The nanobody in this story covers a patch of its target made almost entirely of loops, with a single strand residue at the edge. The patch is mixed: prolines, an alanine, an isoleucine and a phenylalanine offer greasy surface, several aspartates and glutamates give it negative charge, and a histidine and a lysine sit among them. The target is a cupredoxin family copper-binding protein from Pseudomonadota, and the sequence used may be one domain of it. Every structure and every outcome described here is computed, not measured at the bench, so whether any of these designs really binds is unknown.

Target sequence: MIPMRFTPLKARLRTASFALIAGLGLALAGQAAGAPGAVQVTIKDFDFQPMAVSVPVGGSVTWKNLDGEPHTVTSTDGSFRSAALDEDDTYTFKFSKPGVYSYICTIHPKMRATITVK

Starting nanobody: QVQLVESGGGVVQTGDSLMLSCTVSGHISDMHAMGWFRQTPRKQREFVAAIIEDFNIPIYGNSVKGRFTVSRDNAKNMVYLRMNSLKPEDTAVYFCAVEPDNSDYHLSKYYSYYWGQGTQVTVSS

A model of the two together, with the target as the first chain:
């Protein structure tokens, strides 16, 4: 977990620019809360986190790799495919069609997850 | 028991092409992926390209996609990297790597790779 327990930052957080996002603040792995229709998935410990997410039609998902090993984001139906993501690389895809999309890391095919678009 | 030996490195000019080869020897029946990483003094080791054995699917890093091509010769146990449109930023030591089947990765959180000794590629501006 993040060392957020100690930035009483008090402070400094008077930078009010992010206050508008607070309404989406679920305190779970899906803390990729932002504008409606945007979701972040973390790639860590050879897993996609969270393994199942939902976005509305027209919504986007952004993957970020936090492992030191390279990973990919590749749909099983061929609708999206990233290049290899090194540590801290990101990949973003916007979903325009409703459905359930399964995807894997093609380097490590036991890494599996889904996106539900509705 | 697995040994990887790279060859084909050298000094070239911006815009040139170069082909690296890697010979893999030893017991290889459990290989999952074969490919290339590169290292510069200023950066952590960077993934370049690999081929996944089950499907012969090439995978590329963002910085080389469209310029580099990875391929393999299963009969000779070789993997190749053709590097086109070389840039000074491609200057690095290039390492051949083999990732074995990691079906037991739950006992270790980290995958093990076999690595070659590296071959220097220098791209002059």
């Amino acid at each position: 977990m993040i060392p957020m327990r100690f930035t009483p930052l008090k402070a400094r957080l008077r930078t009010a620019s992010f206050a508008l996002i607070a309404g989406l603040g679920l305190a779970l792995a899906g803390q990729a809360a932002g504008a409606p229709g945007a979701v972040q998935v973390t790639i860590k410990d050879f897993d996609f986190q969270p393994m199942a997410v939902s976005v509305p039609v027209g919504g986007s998902v952004t993957w970020k790799n936090l492992d030191g090993e390279p990973h990919t984001v590749t749909s099983t139906d061929g609708s999206f495919r990233s290049a290899a993501l090194d540590e801290d690389d990101t990949y973003t895809f916007k979903f325009s069609k409703p459905g359930v999309y399964s995807y894997i890391c093609t380097i490590h095919p036991k890494m599996r997850a889904t996106i539900t678009v509705k | 028991q697995v040994q990887l030996v790279e060859s084909g490195g050298g000094v070239v000019q911006t815009g040139d092409s170069l082909m690296l080869s890697c010979t893999v020897s030893g017991h290889i029946s459990d290989m999952h992926a074969m490919g290339w990483f590169r290292q510069t003094p200023r950066k952590q080791r960077e993934f370049v390209a690999a081929i996944i054995e089950d499907f012969n699917i090439p995978i590329y890093g963002n910085s080389v996609k469209g310029r580099f091509t990875v391929s393999r010769d299963n009969a000779k146990n070789m993997v190749y990297l053709r590097m086109n449109s070389l840039k000074p930023e491609d200057t690095a030591v290039y390492f051949c790597a083999v990732e074995p089947d990691n079906s037991d990765y739950h006992l270790s959180k980290y995958y093990s790779y076999y690595w070659g000794q590296g071959t220097q590629v220098t791209v002059s501006s």

Numbering simply counts along each chain and follows no antibody scheme. In the starting model, the binder's His32, in CDR1, hydrogen-bonds to the backbone of the target's Ile107. From CDR2, Ile52 and Ile59 lie against target residues Thr106, Ile107, Thr72 and Ala84. Framework residues Phe37 and Phe47 cover the target's Pro70. In CDR3, Glu99 hydrogen-bonds to the target's His108, and Tyr105 rests on Phe46 and Lys110.

The first round brings one mutation, Ser112Phe, late in CDR3. Ser112 has no steady contact with the target. The change is predicted to be beneficial, and it becomes the running best. The binder settles into a slightly shifted pose in which Phe112 grazes the target's Glu69 and Pro70, while its neighbors Lys109, Tyr110 and Tyr111 now meet Phe46, His108 and Glu69. A likely reason is that a large aromatic ring offers nonpolar surface beside a proline, which a small polar serine cannot.

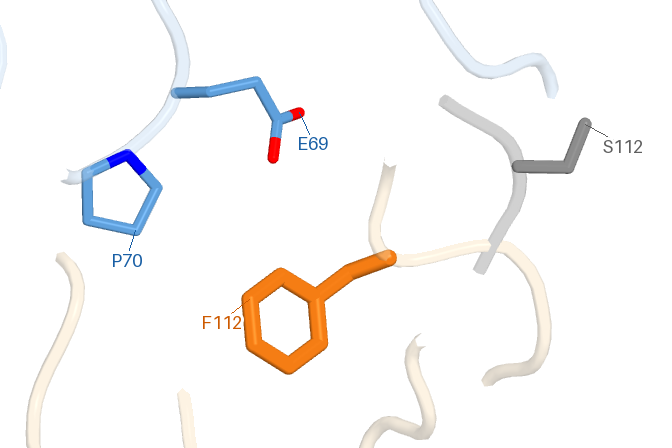
Close-up of Ser112Phe, with the old side chain in gray, the new one in orange and the target's Glu69 and Pro70 in blue. Here and below, any dashes link polar atoms that lie close in one sampled model; the discussion ignores those that don't recur across predictions.

The next round pairs Glu99Arg with Tyr113Phe, both in CDR3. Glu99 holds a hydrogen bond to the target's His108, although it also sits near Glu69, a residue of the same charge. Tyr113 touches nothing steadily. Together the mutations are predicted to be deleterious, so the running best stays. Neither new side chain finds a steady contact, and the whole pose is different. Losing the bond to His108 may be part of the cost, but the pair cannot be separated here.

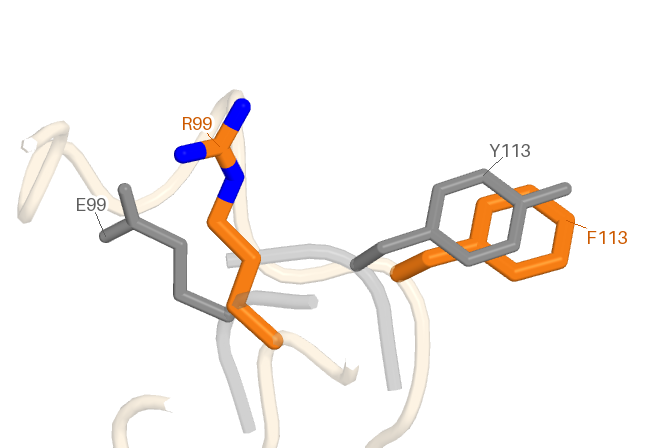
Close-up of Glu99Arg and Tyr113Phe, with no target residue near enough to be drawn.

Now two neighbors change at once: Tyr111Phe and Phe112Tyr, which swap the two side chains. Tyr111 lies against the target's Phe46 and Glu69, and Phe112 brushes Glu69 and Pro70. The prediction is strongly deleterious, and the swap is dropped. Phe111 keeps both of its partners, but Tyr112 loses its own. Elsewhere, Lys109 gives up a salt bridge with Asp45 and its packing on Phe46, and Tyr110 leaves His108, while Tyr105 picks up His108 and Lys110. One inference is that the more polar tyrosine suits the spot by Pro70 less well than phenylalanine, though either mutation could be responsible.

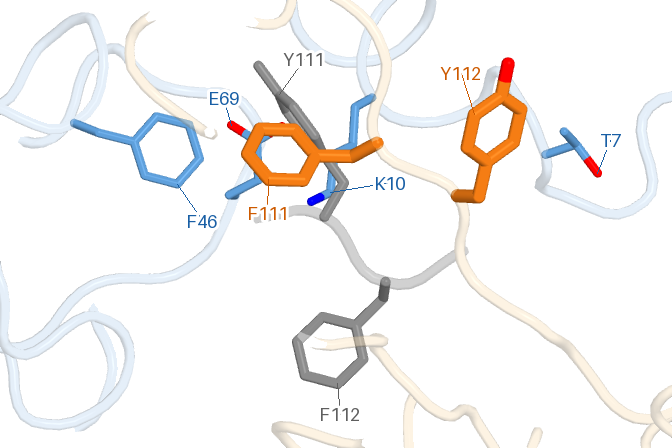
Close-up of Tyr111Phe and Phe112Tyr, with the target's Thr7, Lys10, Phe46 and Glu69.

Position 99 returns alone with Glu99Leu, which replaces the glutamate that bonds to the target's His108. This is predicted to be strongly deleterious, and the running best is unchanged. The model no longer places the binder with any confidence, so there are no new contacts to read. Leucine has neither charge nor hydrogen-bonding groups in its side chain, which would leave His108 without its partner.

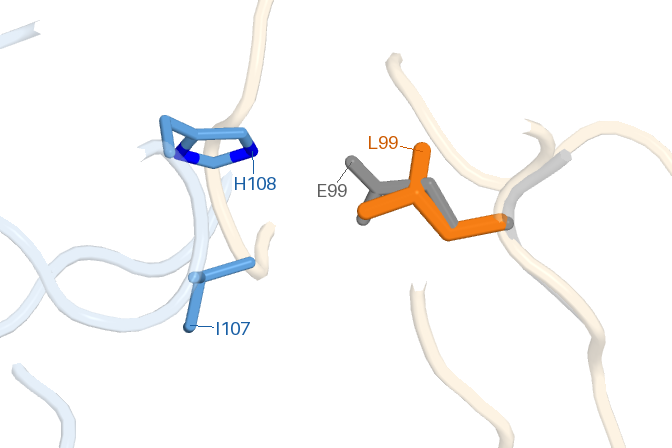
Close-up of Glu99Leu, with the target's Ile107 and His108.

Would a polar but uncharged side chain do instead? Glu99Asn tests the same contact with His108. It too comes out as strongly deleterious in the prediction, and it is not kept. Again the binder has no trustworthy placement. Since asparagine can still hydrogen-bond, the negative charge, the length of glutamate, or both seem to matter at this position.

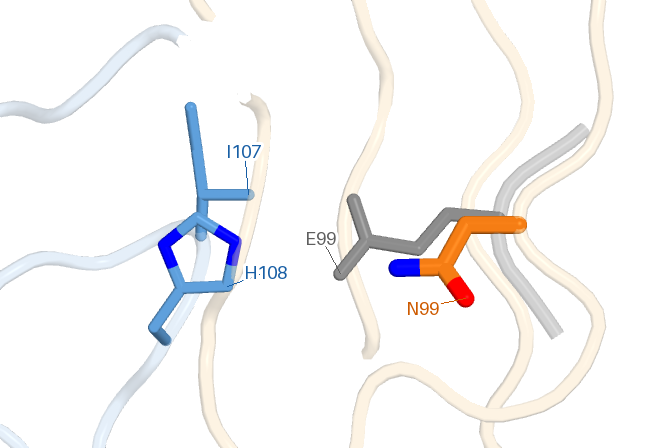
Close-up of Glu99Asn, with the target's Ile107 and His108.

The following round joins CDR2 and CDR3 with Ile59Thr and Tyr110Thr. Ile59 is buried against the target's Thr72, Ala84 and Ile107; Tyr110 covers His108 and also reaches it with a backbone hydrogen bond. The pair is predicted to be strongly deleterious, and the running best stands. No reliable pose remains. Both mutations trade a large side chain for a small one, so lost contact area is a fair guess, but this round alone cannot say which loss counts more.

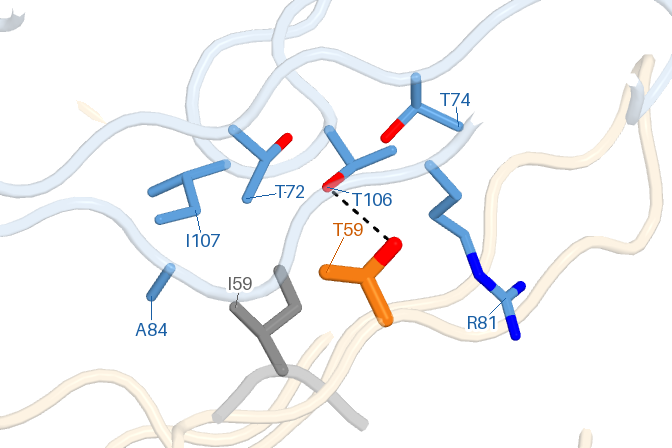
Close-up of Ile59Thr, with the target's Thr72, Thr74, Arg81, Ala84, Thr106 and Ile107.

Tyr111Ser comes next, on its own. Tyr111 spans the target's Phe46 and Glu69. Removing it is, by prediction, strongly deleterious, and the tyrosine stays. The model again loses its confident placement of the binder. Serine has no ring to lay against Phe46, which probably explains much of the damage.

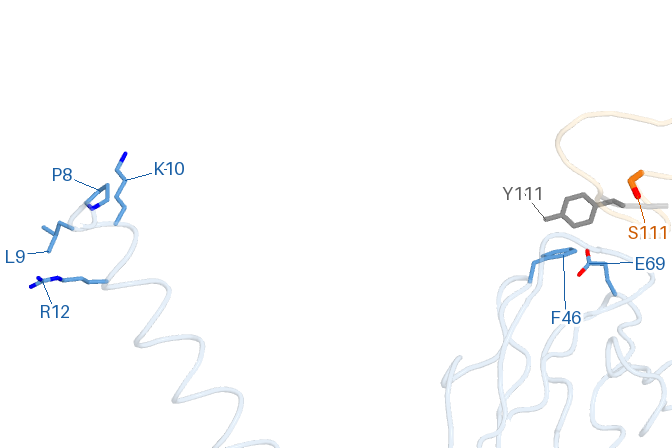
Close-up of Tyr111Ser, with the target's Pro8, Leu9, Lys10, Arg12, Phe46 and Glu69.

Another CDR3 pair follows: Tyr105Pro and Ser108Lys. In the running best, Tyr105 no longer has a steady contact, and Ser108 only skims the target's Phe46, His108 and Lys110. The two together are predicted to be beneficial, and both are carried forward. Lys108 now forms a salt bridge with Asp47 and lies along Phe46 and Lys110, while Pro105 just reaches Lys110. The shifted pose has costs: the binder's Glu46 comes close to the like-charged Asp86, and Ile52 leaves Ile107. The new pairing of opposite charges is the most visible gain, though the proline may contribute too.

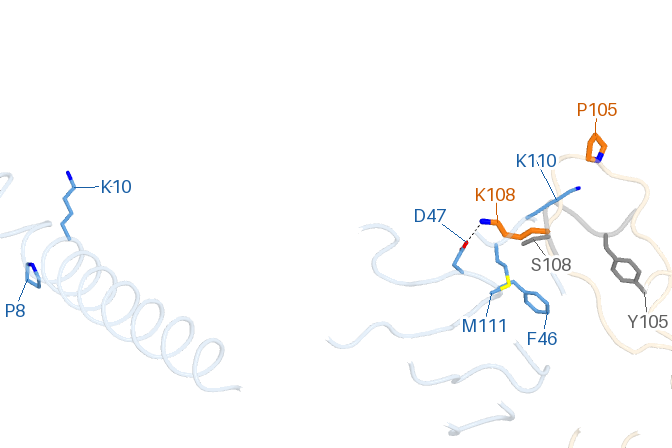
Close-up of Tyr105Pro and Ser108Lys, with the target's Pro8, Lys10, Phe46, Asp47, Lys110 and Met111.

Position 105 changes again with Pro105Asp, replacing a proline that has only a light touch on the target's Lys110. The prediction calls it neutral, so the proline remains. Asp105 makes no steady contact, while Ile52 regains Ile107 and Ile59 regains Ala84. A side chain with so little to lose at the interface would be expected to matter little.

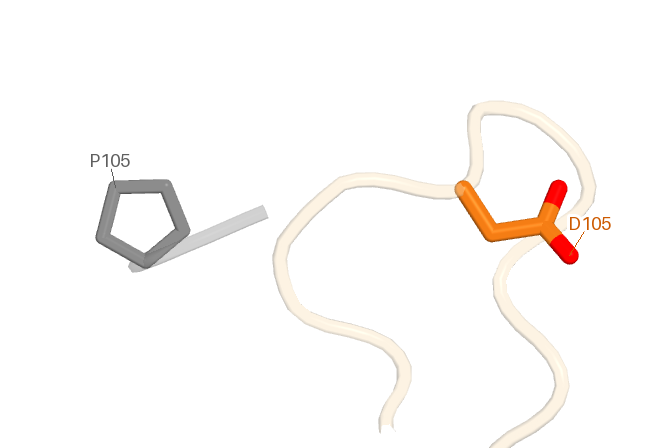
Close-up of Pro105Asp, with no target residue near enough to be drawn.

The next round combines Ile59Tyr with Lys108Met. Ile59 packs on the target's Thr72 and Ile107, and Lys108 holds the salt bridge with Asp47. The outcome is predicted to be strongly deleterious, and neither mutation is kept. Tyr59 actually gains, adding Thr106 through packing and a hydrogen bond, but Met108 has no steady contact, and Lys109 loses its salt bridge with Asp45. Uncharged methionine cannot replace lysine opposite an aspartate, which is the likelier source of harm, though the pair leaves some doubt.

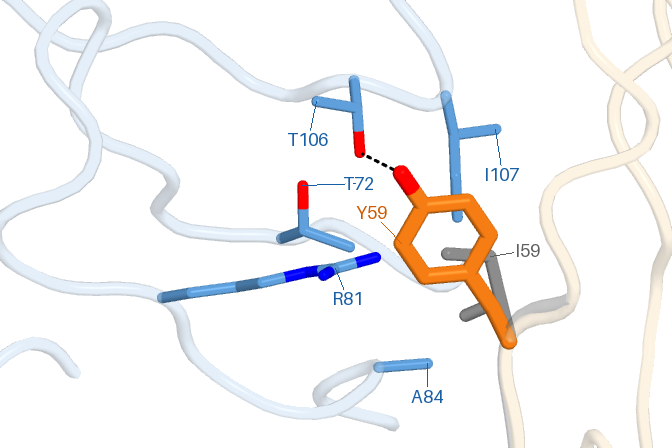
Close-up of Ile59Tyr, with the target's Thr72, Arg81, Ala84, Thr106 and Ile107.

Tyr110Thr then reappears, this time beside Ile57Leu in CDR2. Ile57 only brushes the target's Arg81, and Tyr110 contacts His108 through both its ring and its backbone. This pair is predicted to be beneficial, and both mutations join the running best. Leu57 packs on Thr106, as Ile59 now does, and Ile52 is back on Ile107. Thr110 gives up the ring contact but keeps the backbone hydrogen bond. The added nonpolar contact from CDR2 may outweigh the missing ring. The result also hints that Ile59Thr did more of the harm in the earlier pairing, although the background has changed since.

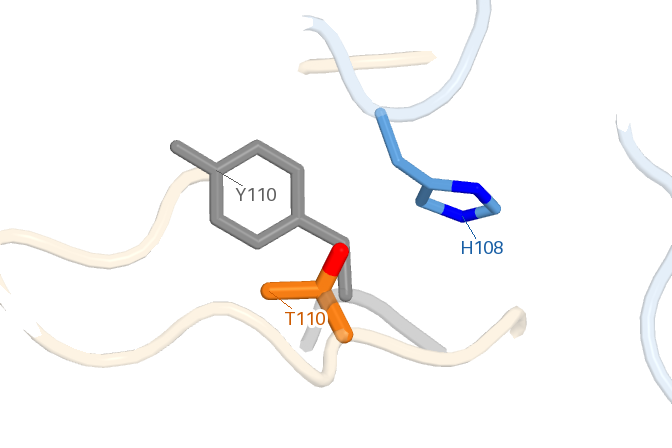
Close-up of Tyr110Thr, with the target's His108.

Two more CDR2 mutations arrive together, Ile52Val and Phe55Asp. Ile52 packs on the target's Ile107, while Phe55 has no steady contact. The prediction is neutral, and the running best keeps both original residues. Val52 still skims Thr106 and Ile107, and Asp55 touches nothing steadily. Valine is only slightly smaller than isoleucine and just as nonpolar, which fits the small effect.

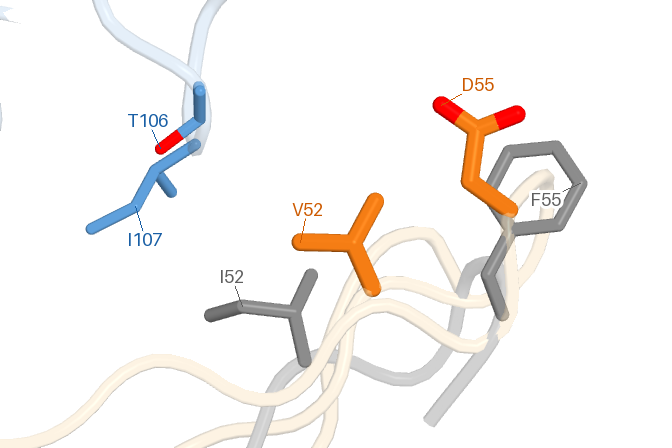
Close-up of Ile52Val and Phe55Asp, with the target's Thr106 and Ile107.

Thr110Ser trims the residue whose backbone bonds to the target's His108. It is predicted to be neutral, and the threonine stays. The hydrogen bond is unchanged, as one might expect when the contact belongs to the backbone and not to the side chain.

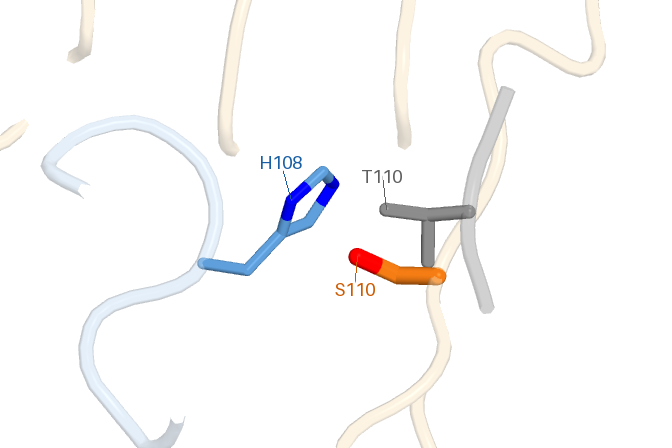
Close-up of Thr110Ser, with the target's His108.

In Leu107Ile, the old residue reaches the target's Lys110 by a backbone hydrogen bond. This change, too, is expected to be neutral, and it is not adopted. Ile107 in the binder keeps that bond, but the pose shifts and two others disappear: Glu99 to His108, and the backbone of Phe112 to Glu69. The contacts do not explain why those losses leave the prediction level.

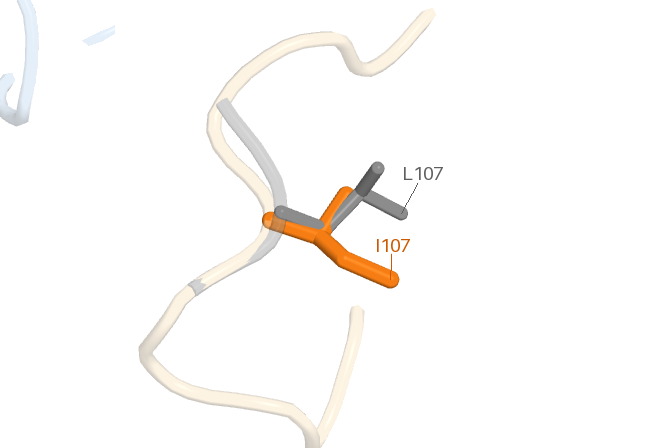
Close-up of Leu107Ile, with no target residue near enough to be drawn.

CDR1 has its turn with His32Leu. His32 hydrogen-bonds to the backbone of the target's Ile107. The mutation is predicted to be deleterious, and the histidine is retained. Leu32 merely grazes Ile107, and Glu99 no longer sits close to the like-charged Glu69. Leucine's side chain cannot form a hydrogen bond, a plausible reason for the setback.

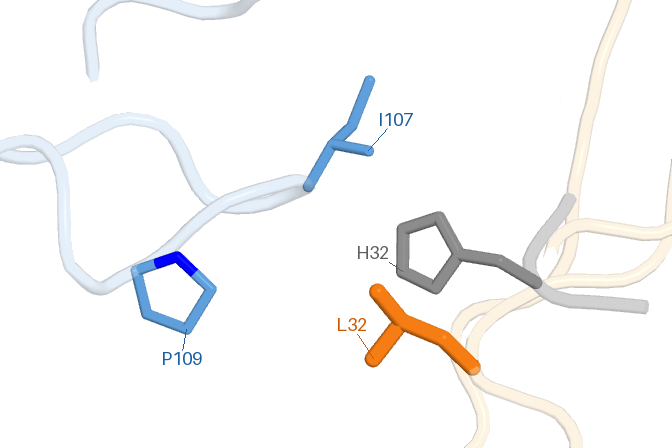
Close-up of His32Leu, with the target's Ile107 and Pro109.

Phe112Trp and Tyr113Arg change the end of CDR3. Phe112 packs on the target's Pro70 and bonds to Glu69 through its backbone; Tyr113 has no steady contact. The pair is predicted to be neutral, leaving the running best in place. Trp112 skims Glu69, Pro70 and Ile107, while Arg113 finds nothing steady. His32 gains Pro109 and Gln44 gains a bond to Glu87, but Glu99 loses His108. These gains and losses may roughly cancel, with one large aromatic ring standing in for another.

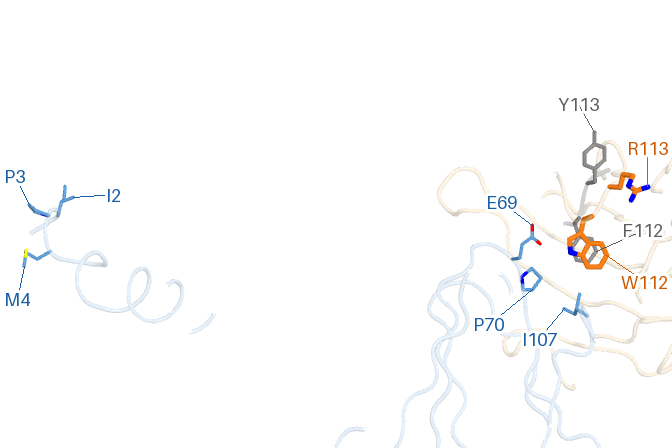
Close-up of Phe112Trp and Tyr113Arg, with the target's Ile2, Pro3, Met4, Glu69, Pro70 and Ile107.

The overall best is therefore the design with Ser112Phe, Tyr105Pro, Ser108Lys, Ile57Leu and Tyr110Thr, predicted to be far better than the start.

Final nanobody: QVQLVESGGGVVQTGDSLMLSCTVSGHISDMHAMGWFRQTPRKQREFVAAIIEDFNLPIYGNSVKGRFTVSRDNAKNMVYLRMNSLKPEDTAVYFCAVEPDNSDPHLKKTYFYYWGQGTQVTVSS

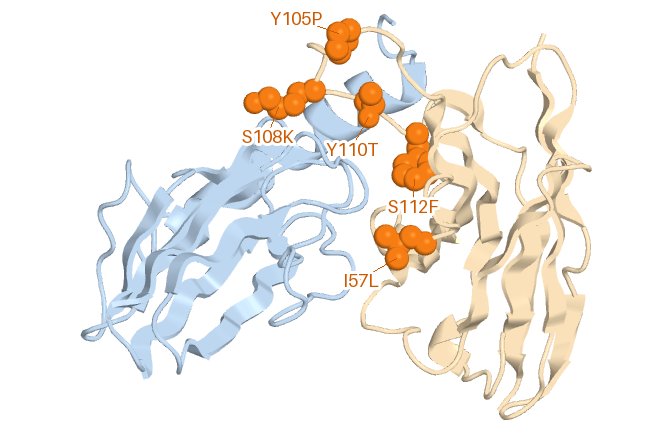
The whole final complex, with the target in pale blue, the binder in pale orange and the side chains that differ from the start as orange spheres.

What does this target want from a binder? The predictions favor a CDR3 that meets its charges and its greasy spots together. Position 99 calls for glutamate facing His108: leucine and asparagine each fail alone, and arginine does poorly in a pair. Position 111 needs a large aromatic side chain over Phe46 and Glu69, and serine should be avoided. By Pro70, position 112 favors phenylalanine; tryptophan looks tolerable, while tyrosine is doubtful, each judged only alongside another change. Lysine at 108 suits Asp47, and losing its charge looks risky.

Around Thr106 and Ile107, the predictions favor nonpolar CDR2 residues: leucine at 57, isoleucine at 59, and isoleucine or probably valine at 52. Position 32 wants a side chain that can hydrogen-bond, as histidine does. Positions 107 and 110 work through their backbones, so small, conservative changes there matter little, and 105 accepts proline or aspartate. Phe37, Phe47 and Tyr60 also line the modelled interface, but no round tests them, so keeping them is the cautious choice.